Researcher: The target is a bacterial DJ-1 family protein, with this sequence: MAKVYVFLADGFEEIEALTVVDLLRRAGVDVTTVSITENNLVHGAHGIDVMADILFKDDLSEADMLVLPGGGLGTRNLLDHEGLKDLLIDYEKKGRYLAAICAAPSILGTHGLLKGKRAICYPGFEDKLTGAVVTNDKVVVDGKIITSKGAGTSIEFSLELIKILCGEEASNQILNGIQYQ

The starting design is a 69-residue minibinder: RDPREYNRIELVVNVQRQYFIVEFFADDKEERARLVEEHRAFRANVRRMSREELIRILERLRRIYRRVR

Modelled complex:
Amino acid sequence: MAKVYVFLADGFEEIEALTVVDLLRRAGVDVTTVSITENNLVHGAHGIDVMADILFKDDLSEADMLVLPGGGLGTRNLLDHEGLKDLLIDYEKKGRYLAAICAAPSILGTHGLLKGKRAICYPGFEDKLTGAVVTNDKVVVDGKIITSKGAGTSIEFSLELIKILCGEEASNQILNGIQYQ
Amino acid sequence: RDPREYNRIELVVNVQRQYFIVEFFADDKEERARLVEEHRAFRANVRRMSREELIRILERLRRIYRRVR
């Protein structure tokens, strides 16, 4: 069973975070939401509050993938978190998957994790994708790095994560089950 | 694009998007906290705001963005 951490900060984009959690759990992925605040109750960018499963801690090294949802304030709060920075760098060194959507790819770029990688982000954040080859696709996969544009591509982003973690057949079953087509 | 070319809905949408942007780019924690609170107040009051108020807010947020980006 694949294991995924989804990180939540005050100001997180609700569509992006919750679509990832919902769709990956439908596929049987072990998804744990992690609050980077001191509170399990995390305030979304559009006023939807979510109870995270756990608080950030030093021992988060066992997952297959880390997922960074976007938001303006939410992305900045994730970017400023030193523990998360160290964890992202450790996961890259271990060859684990790093996924980010909307403004959140700027976190990977700022921490030096996109050098020479194809990537995408929310319009206006491209200069923060330091060293990346910025593309124009809804979802970009380059090695262990997965990036996407924003709330409107959350389903495609999540289906690609499911394809990576569970295979194409599982991804197609989720696509059909949510009436995407 | 010139804010005066926008209709009311376009102004509201662009103000909301501009808050999203400046909340990320503002490095000063006190300024960021003020912007977050202004954004919350904007959402609570937007129905009563005039077109001219919306234009002034958008122009101010764009000036902040140019300074902090």

Modeller: All structures and effects on binding here are computed predictions, not measurements.

Researcher: The first candidate carries F24N. What does that phenylalanine touch?

Modeller: F24, in the binder's first helix, lies against target G72, T75, R76, L79, F125 and K128, and its backbone hydrogen-bonds to R76. The candidate is predicted to bind worse. Asparagine keeps the backbone bond, adds one to the G72 backbone, and packs only against G72 and F125. The new bond probably cannot repay the lost nonpolar coverage.

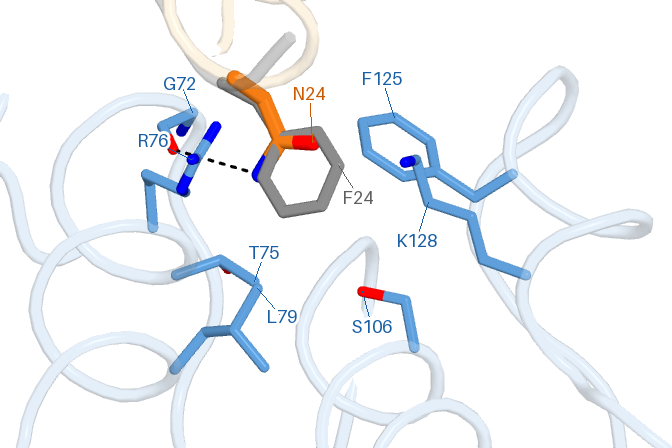
Binder mutation F24N near target G72, R76, L79 and F125, with the old side chain gray, the new one orange and target residues blue. In every panel, a dashed line is a polar contact in that particular model; the text follows the consensus of the predictions, so the two can differ.

Researcher: What about aspartate there, F24D?

Modeller: It replaces the same broadly packed ring, and predicted affinity is far lower. No reliable bound arrangement emerges. Aspartate likely gives up the packing while also putting a charge where water has limited access.

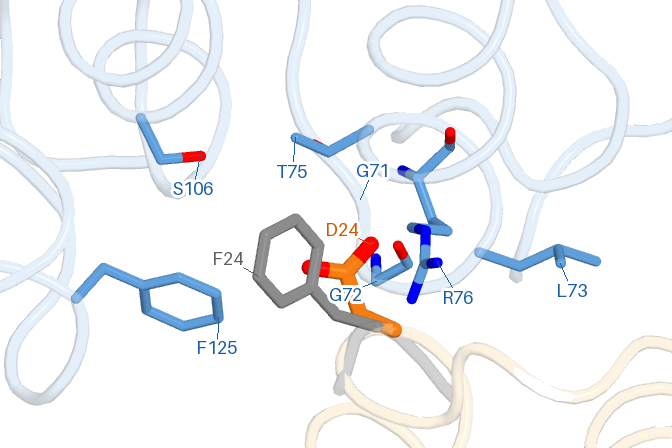
F24D overlaid on the parent's pose, near target G72, T75, R76 and F125.

Researcher: And F20Y, a helical turn earlier?

Modeller: Binder F20 nestles against target G71, G72, C102, Y122 and F125. The mutation is computed to be unfavorable. Tyrosine hydrogen-bonds to target H46 but loses the original packing, perhaps because the extra hydroxyl makes the ring too long to sit as before.

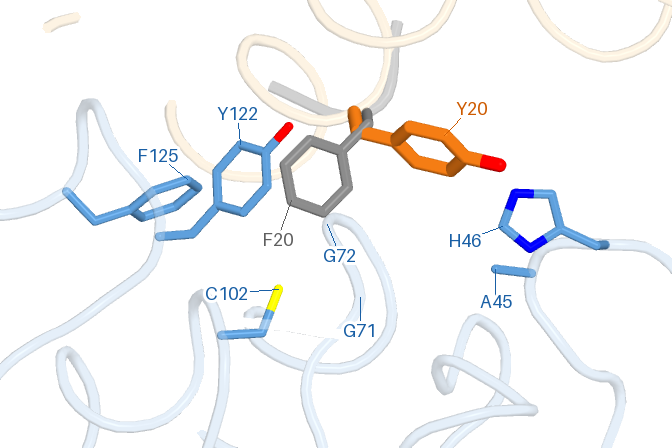
F20Y with target H46, G71, G72, C102, Y122 and F125.

Researcher: How does A26E fare?

Modeller: A26, in the loop after the binder's first helix, hydrogen-bonds to target R76 through its backbone. Glutamate is strongly disfavored by the calculation, and the complex has no dependable pose. The contacts do not explain this, since a backbone bond needs no particular side chain.

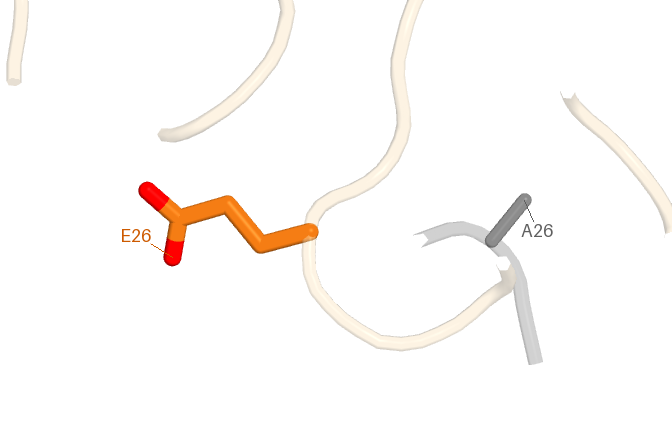
A26E overlaid on the parent's pose, with no target residue close enough to be drawn.

Researcher: What happens with F25I?

Modeller: Binder F25 rests on target F125 and K128. This candidate is predicted to bind much worse, and its placement becomes uncertain. Isoleucine is still hydrophobic, but it is shorter and branched, so it probably cannot match a flat ring against an aromatic neighbor and a lysine's hydrocarbon stem.

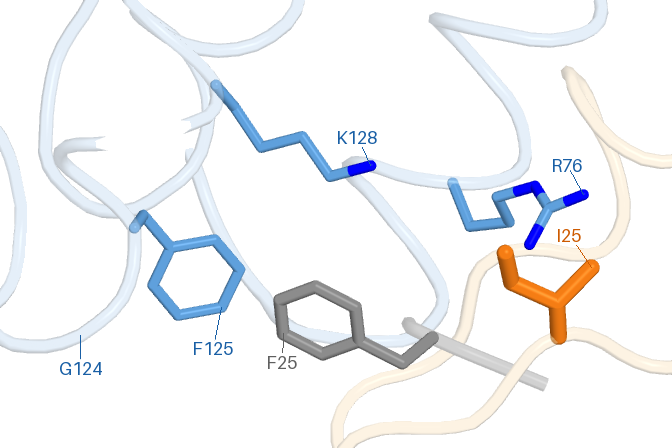
F25I overlaid on the parent's pose, near target G124, F125 and K128.

Researcher: Back at binder position 20, what does F20H do?

Modeller: It replaces the ring seated by target G71, G72, C102, Y122 and F125. Predicted affinity is about the same, so the starting design remains the parent. Like tyrosine, histidine trades that packing for a hydrogen bond to target H46. Its smaller ring may make the trade with less crowding, though the contacts alone do not distinguish the two.

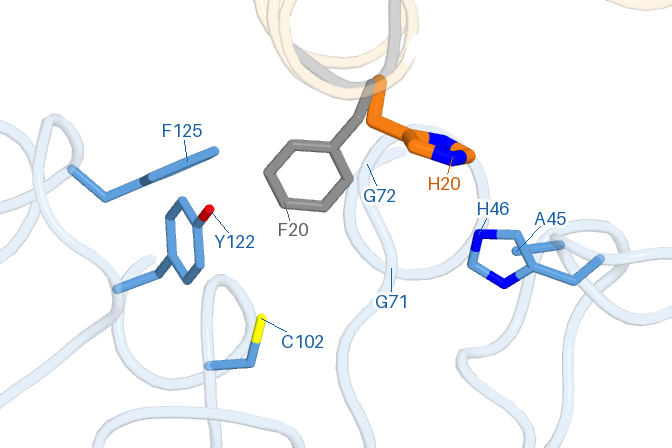
F20H with target H46, G71, G72, C102, Y122 and F125.

Researcher: Next come Y19F and E23L together.

Modeller: Both are in the binder's first helix, where Y19 has no consistent target contact and E23 only grazes target G72, L73 and R76. The pair is computed to be favorable and becomes the parent. L23 packs against L73, while F19 still makes no lasting contact. Binder F20 also gains target A103, and binder A26 loses its bond to R76. Leucine meeting leucine is a plausible reason, but neither mutation is isolated, so the credit belongs to the pair.

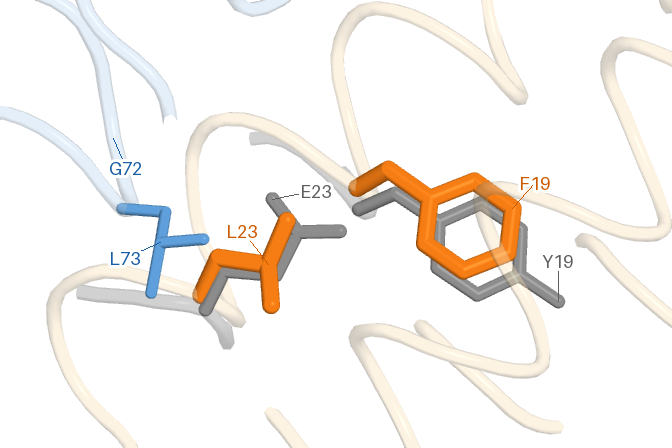
Y19F and E23L, with target G72 and L73.

Researcher: How does F20T do on that parent?

Modeller: Here binder F20 contacts target G71, G72, C102, A103, Y122 and F125. The candidate is far inferior by the score. Threonine merely brushes G72. It seems too short to supply either phenylalanine's packing or histidine's hydrogen bond.

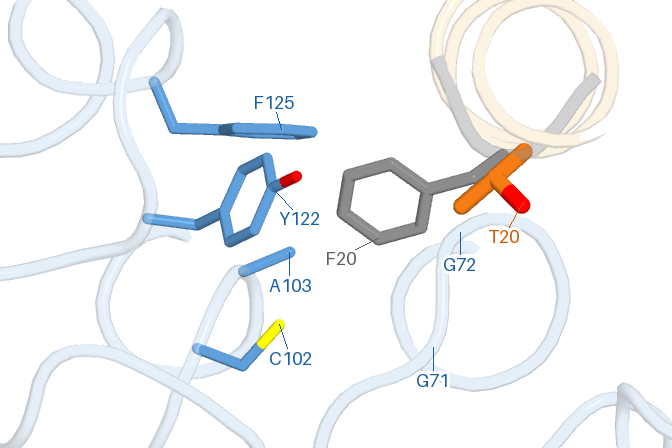
F20T with target G71, G72, C102, A103, Y122 and F125.

Researcher: What about A26V in the loop?

Modeller: In this parent, binder A26 makes only glancing contact with target R76. With valine the design is predicted to bind better, and it becomes the parent. The backbone hydrogen bond to R76 returns. Valine's branched side chain may restrict the loop to a shape that presents that bond, an indirect effect that glutamate might not share.

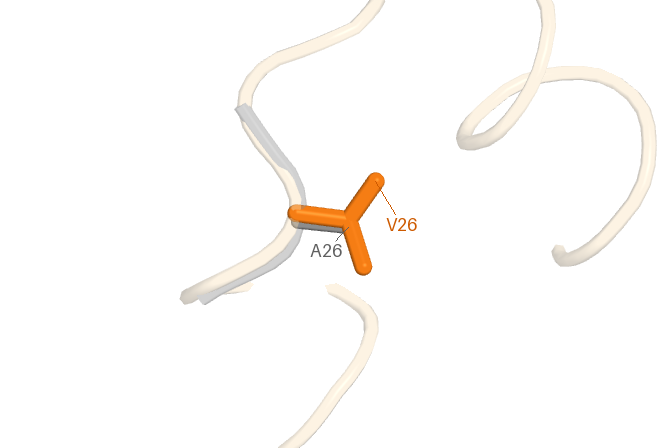
A26V, with no target residue close enough to be drawn.

Researcher: And L23K combined with D27Q?

Modeller: Binder L23 leans on target L73, and D27, in the binder's loop, forms a salt bridge with target R76. Predicted affinity is much lower, with no trustworthy pose. Lysine brings positive charge near L73 and R76, while glutamine removes the arginine's negative partner. Either or both could be responsible.

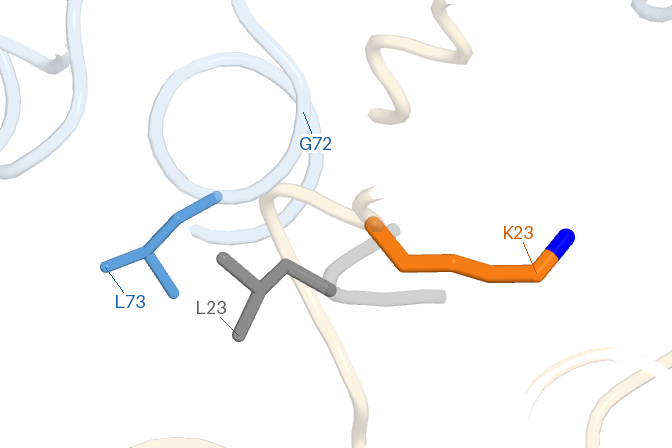
L23K, from the L23K and D27Q candidate, overlaid on the parent's pose near target G72 and L73.

Researcher: What does I21F do?

Modeller: I21, in the binder's first helix, has no persistent contact with the target. The mutation is favored by the calculation and is carried forward. F21 reaches target Y122 and F125, although binder R17 loses a hydrogen bond to Y122 and binder F20 loses A103. The added aromatic packing apparently outweighs those losses.

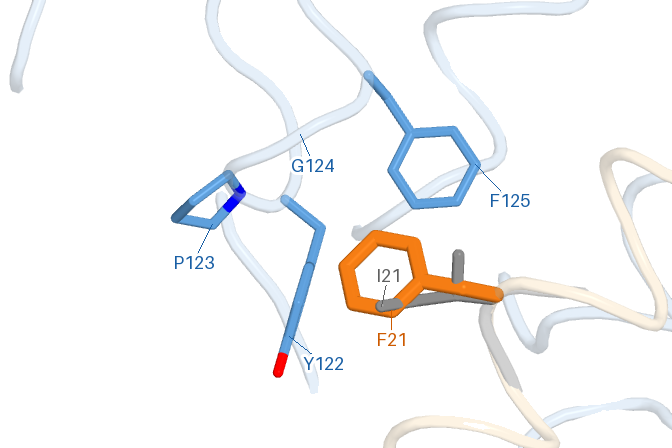
I21F with target Y122, P123, G124 and F125.

Researcher: F24D comes up again, now on this parent.

Modeller: Binder F24 still covers target G72, T75, R76, L79, F125 and K128. The candidate is predicted to bind worse, though the drop is smaller than before. This time there is a defined pose: D24 touches G72 and F125, keeps its backbone bond to R76 and forms a salt bridge with K128, while binder V26 loses its bond to R76. The intervening mutations may help hold the complex together, but the salt bridge appears a poor substitute for the ring.

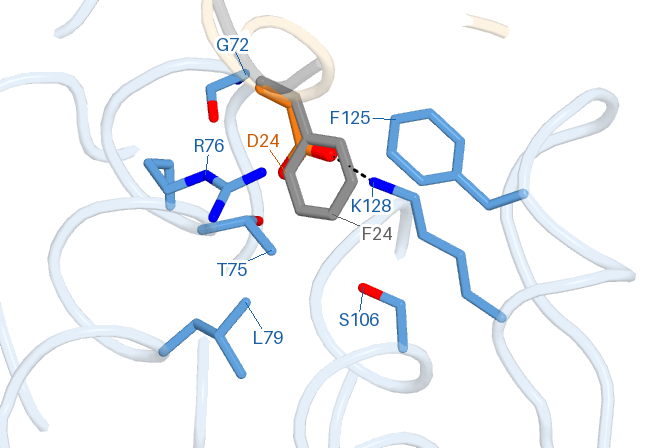
F24D with target G72, T75, R76, L79, F125 and K128.

Researcher: What about F24L with R32I?

Modeller: F24 has those same contacts. R32, in the binder's second helix, packs against target L73 and R76 and forms a salt bridge with target D80, despite lying near R76's like charge. The pair is computed to be strongly unfavorable, and the binder has no settled position. Leucine may cover too little surface, and isoleucine cannot form the salt bridge, but their effects cannot be separated.

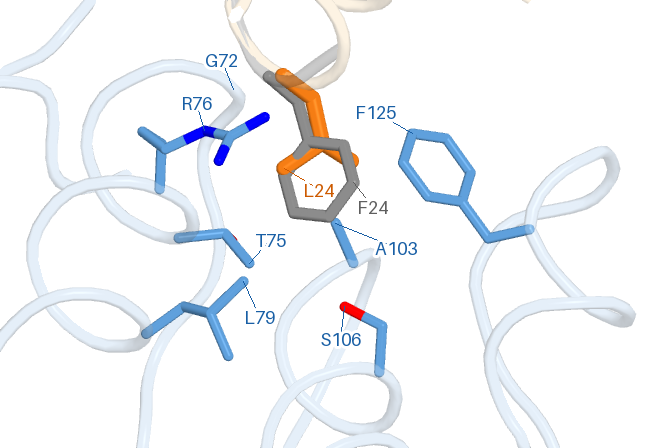
F24L, from the F24L and R32I candidate, near target G72, T75, R76, L79 and F125.

Researcher: And V26N with R32E?

Modeller: Binder V26 makes the backbone bond to target R76, and binder R32 contacts target L73, R76 and D80. This candidate is predicted to bind far worse. N26 keeps the backbone bond, and E32 retains L73 and forms a salt bridge with R76. However, the D80 bridge disappears, binder D27 loses its bridge to R76, and binder F24 loses target K128. Glutamate may compete with D27 for the arginine, though the loop mutation could also contribute.

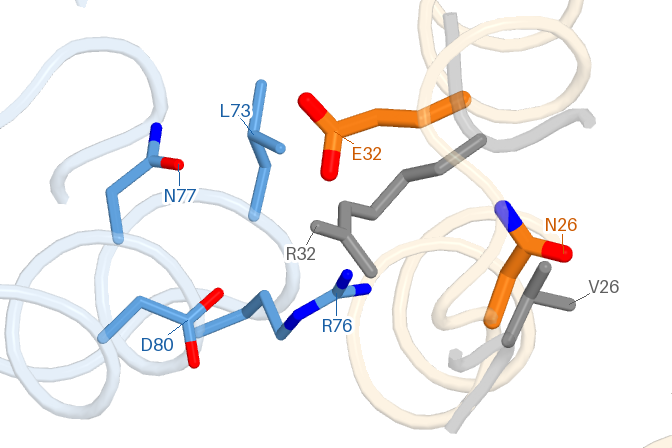
V26N and R32E, with target L73, R76, N77 and D80.

Researcher: How does R43L fare?

Modeller: R43, in the binder's second helix, only skims target A45, H46 and G47. The calculation finds essentially no change, and the parent stays. Leucine packs against H46, but this contact at the edge of the interface seems to add little.

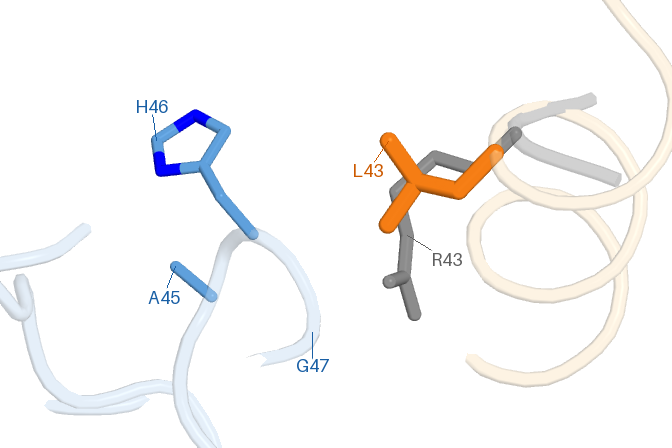
R43L with target A45, H46 and G47.

Researcher: Which design is best overall?

Modeller: The one carrying Y19F, I21F, E23L and A26V. It is predicted to bind far better than the starting design, with a confidently modelled interface. Its sequence is: RDPREYNRIELVVNVQRQFFFVLFFVDDKEERARLVEEHRAFRANVRRMSREELIRILERLRRIYRRVR

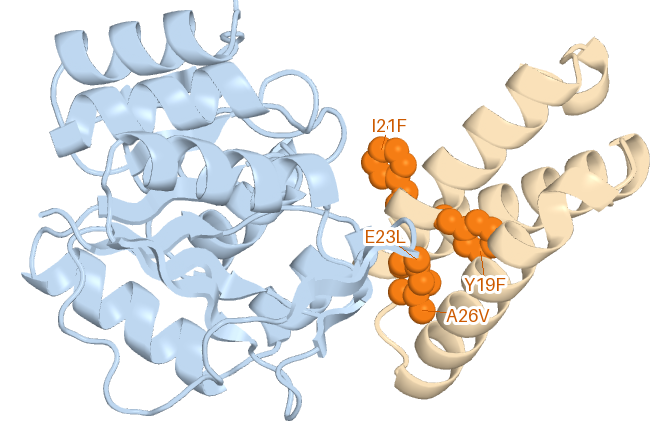
The final complex, with the target pale blue, the binder pale orange and side chains that differ from the start as orange spheres.

Researcher: What does this target want from a binder?

Modeller: The predictions favor a cluster of phenylalanines at binder positions 20, 21, 24 and 25, all touching target F125 and together reaching G72, C102, Y122, L79 and K128. Histidine is tolerated at 20, but tyrosine and threonine are disfavored there, as are asparagine or aspartate at 24 and isoleucine at 25. A new hydrogen bond or salt bridge does not reliably make up for lost ring packing.

Beside that cluster, the favored design covers target L73 with binder L23, R32 and V36, although L23 is favored only as a pair with F19, and V36 is untested. Target R76 takes backbone bonds from binder positions 24 and 26, and the predictions favor valine at 26 and disfavor glutamate. They also favor keeping binder D27 paired with target R76 and binder R32 with target D80, with the caveat that those binder residues change only in double mutations.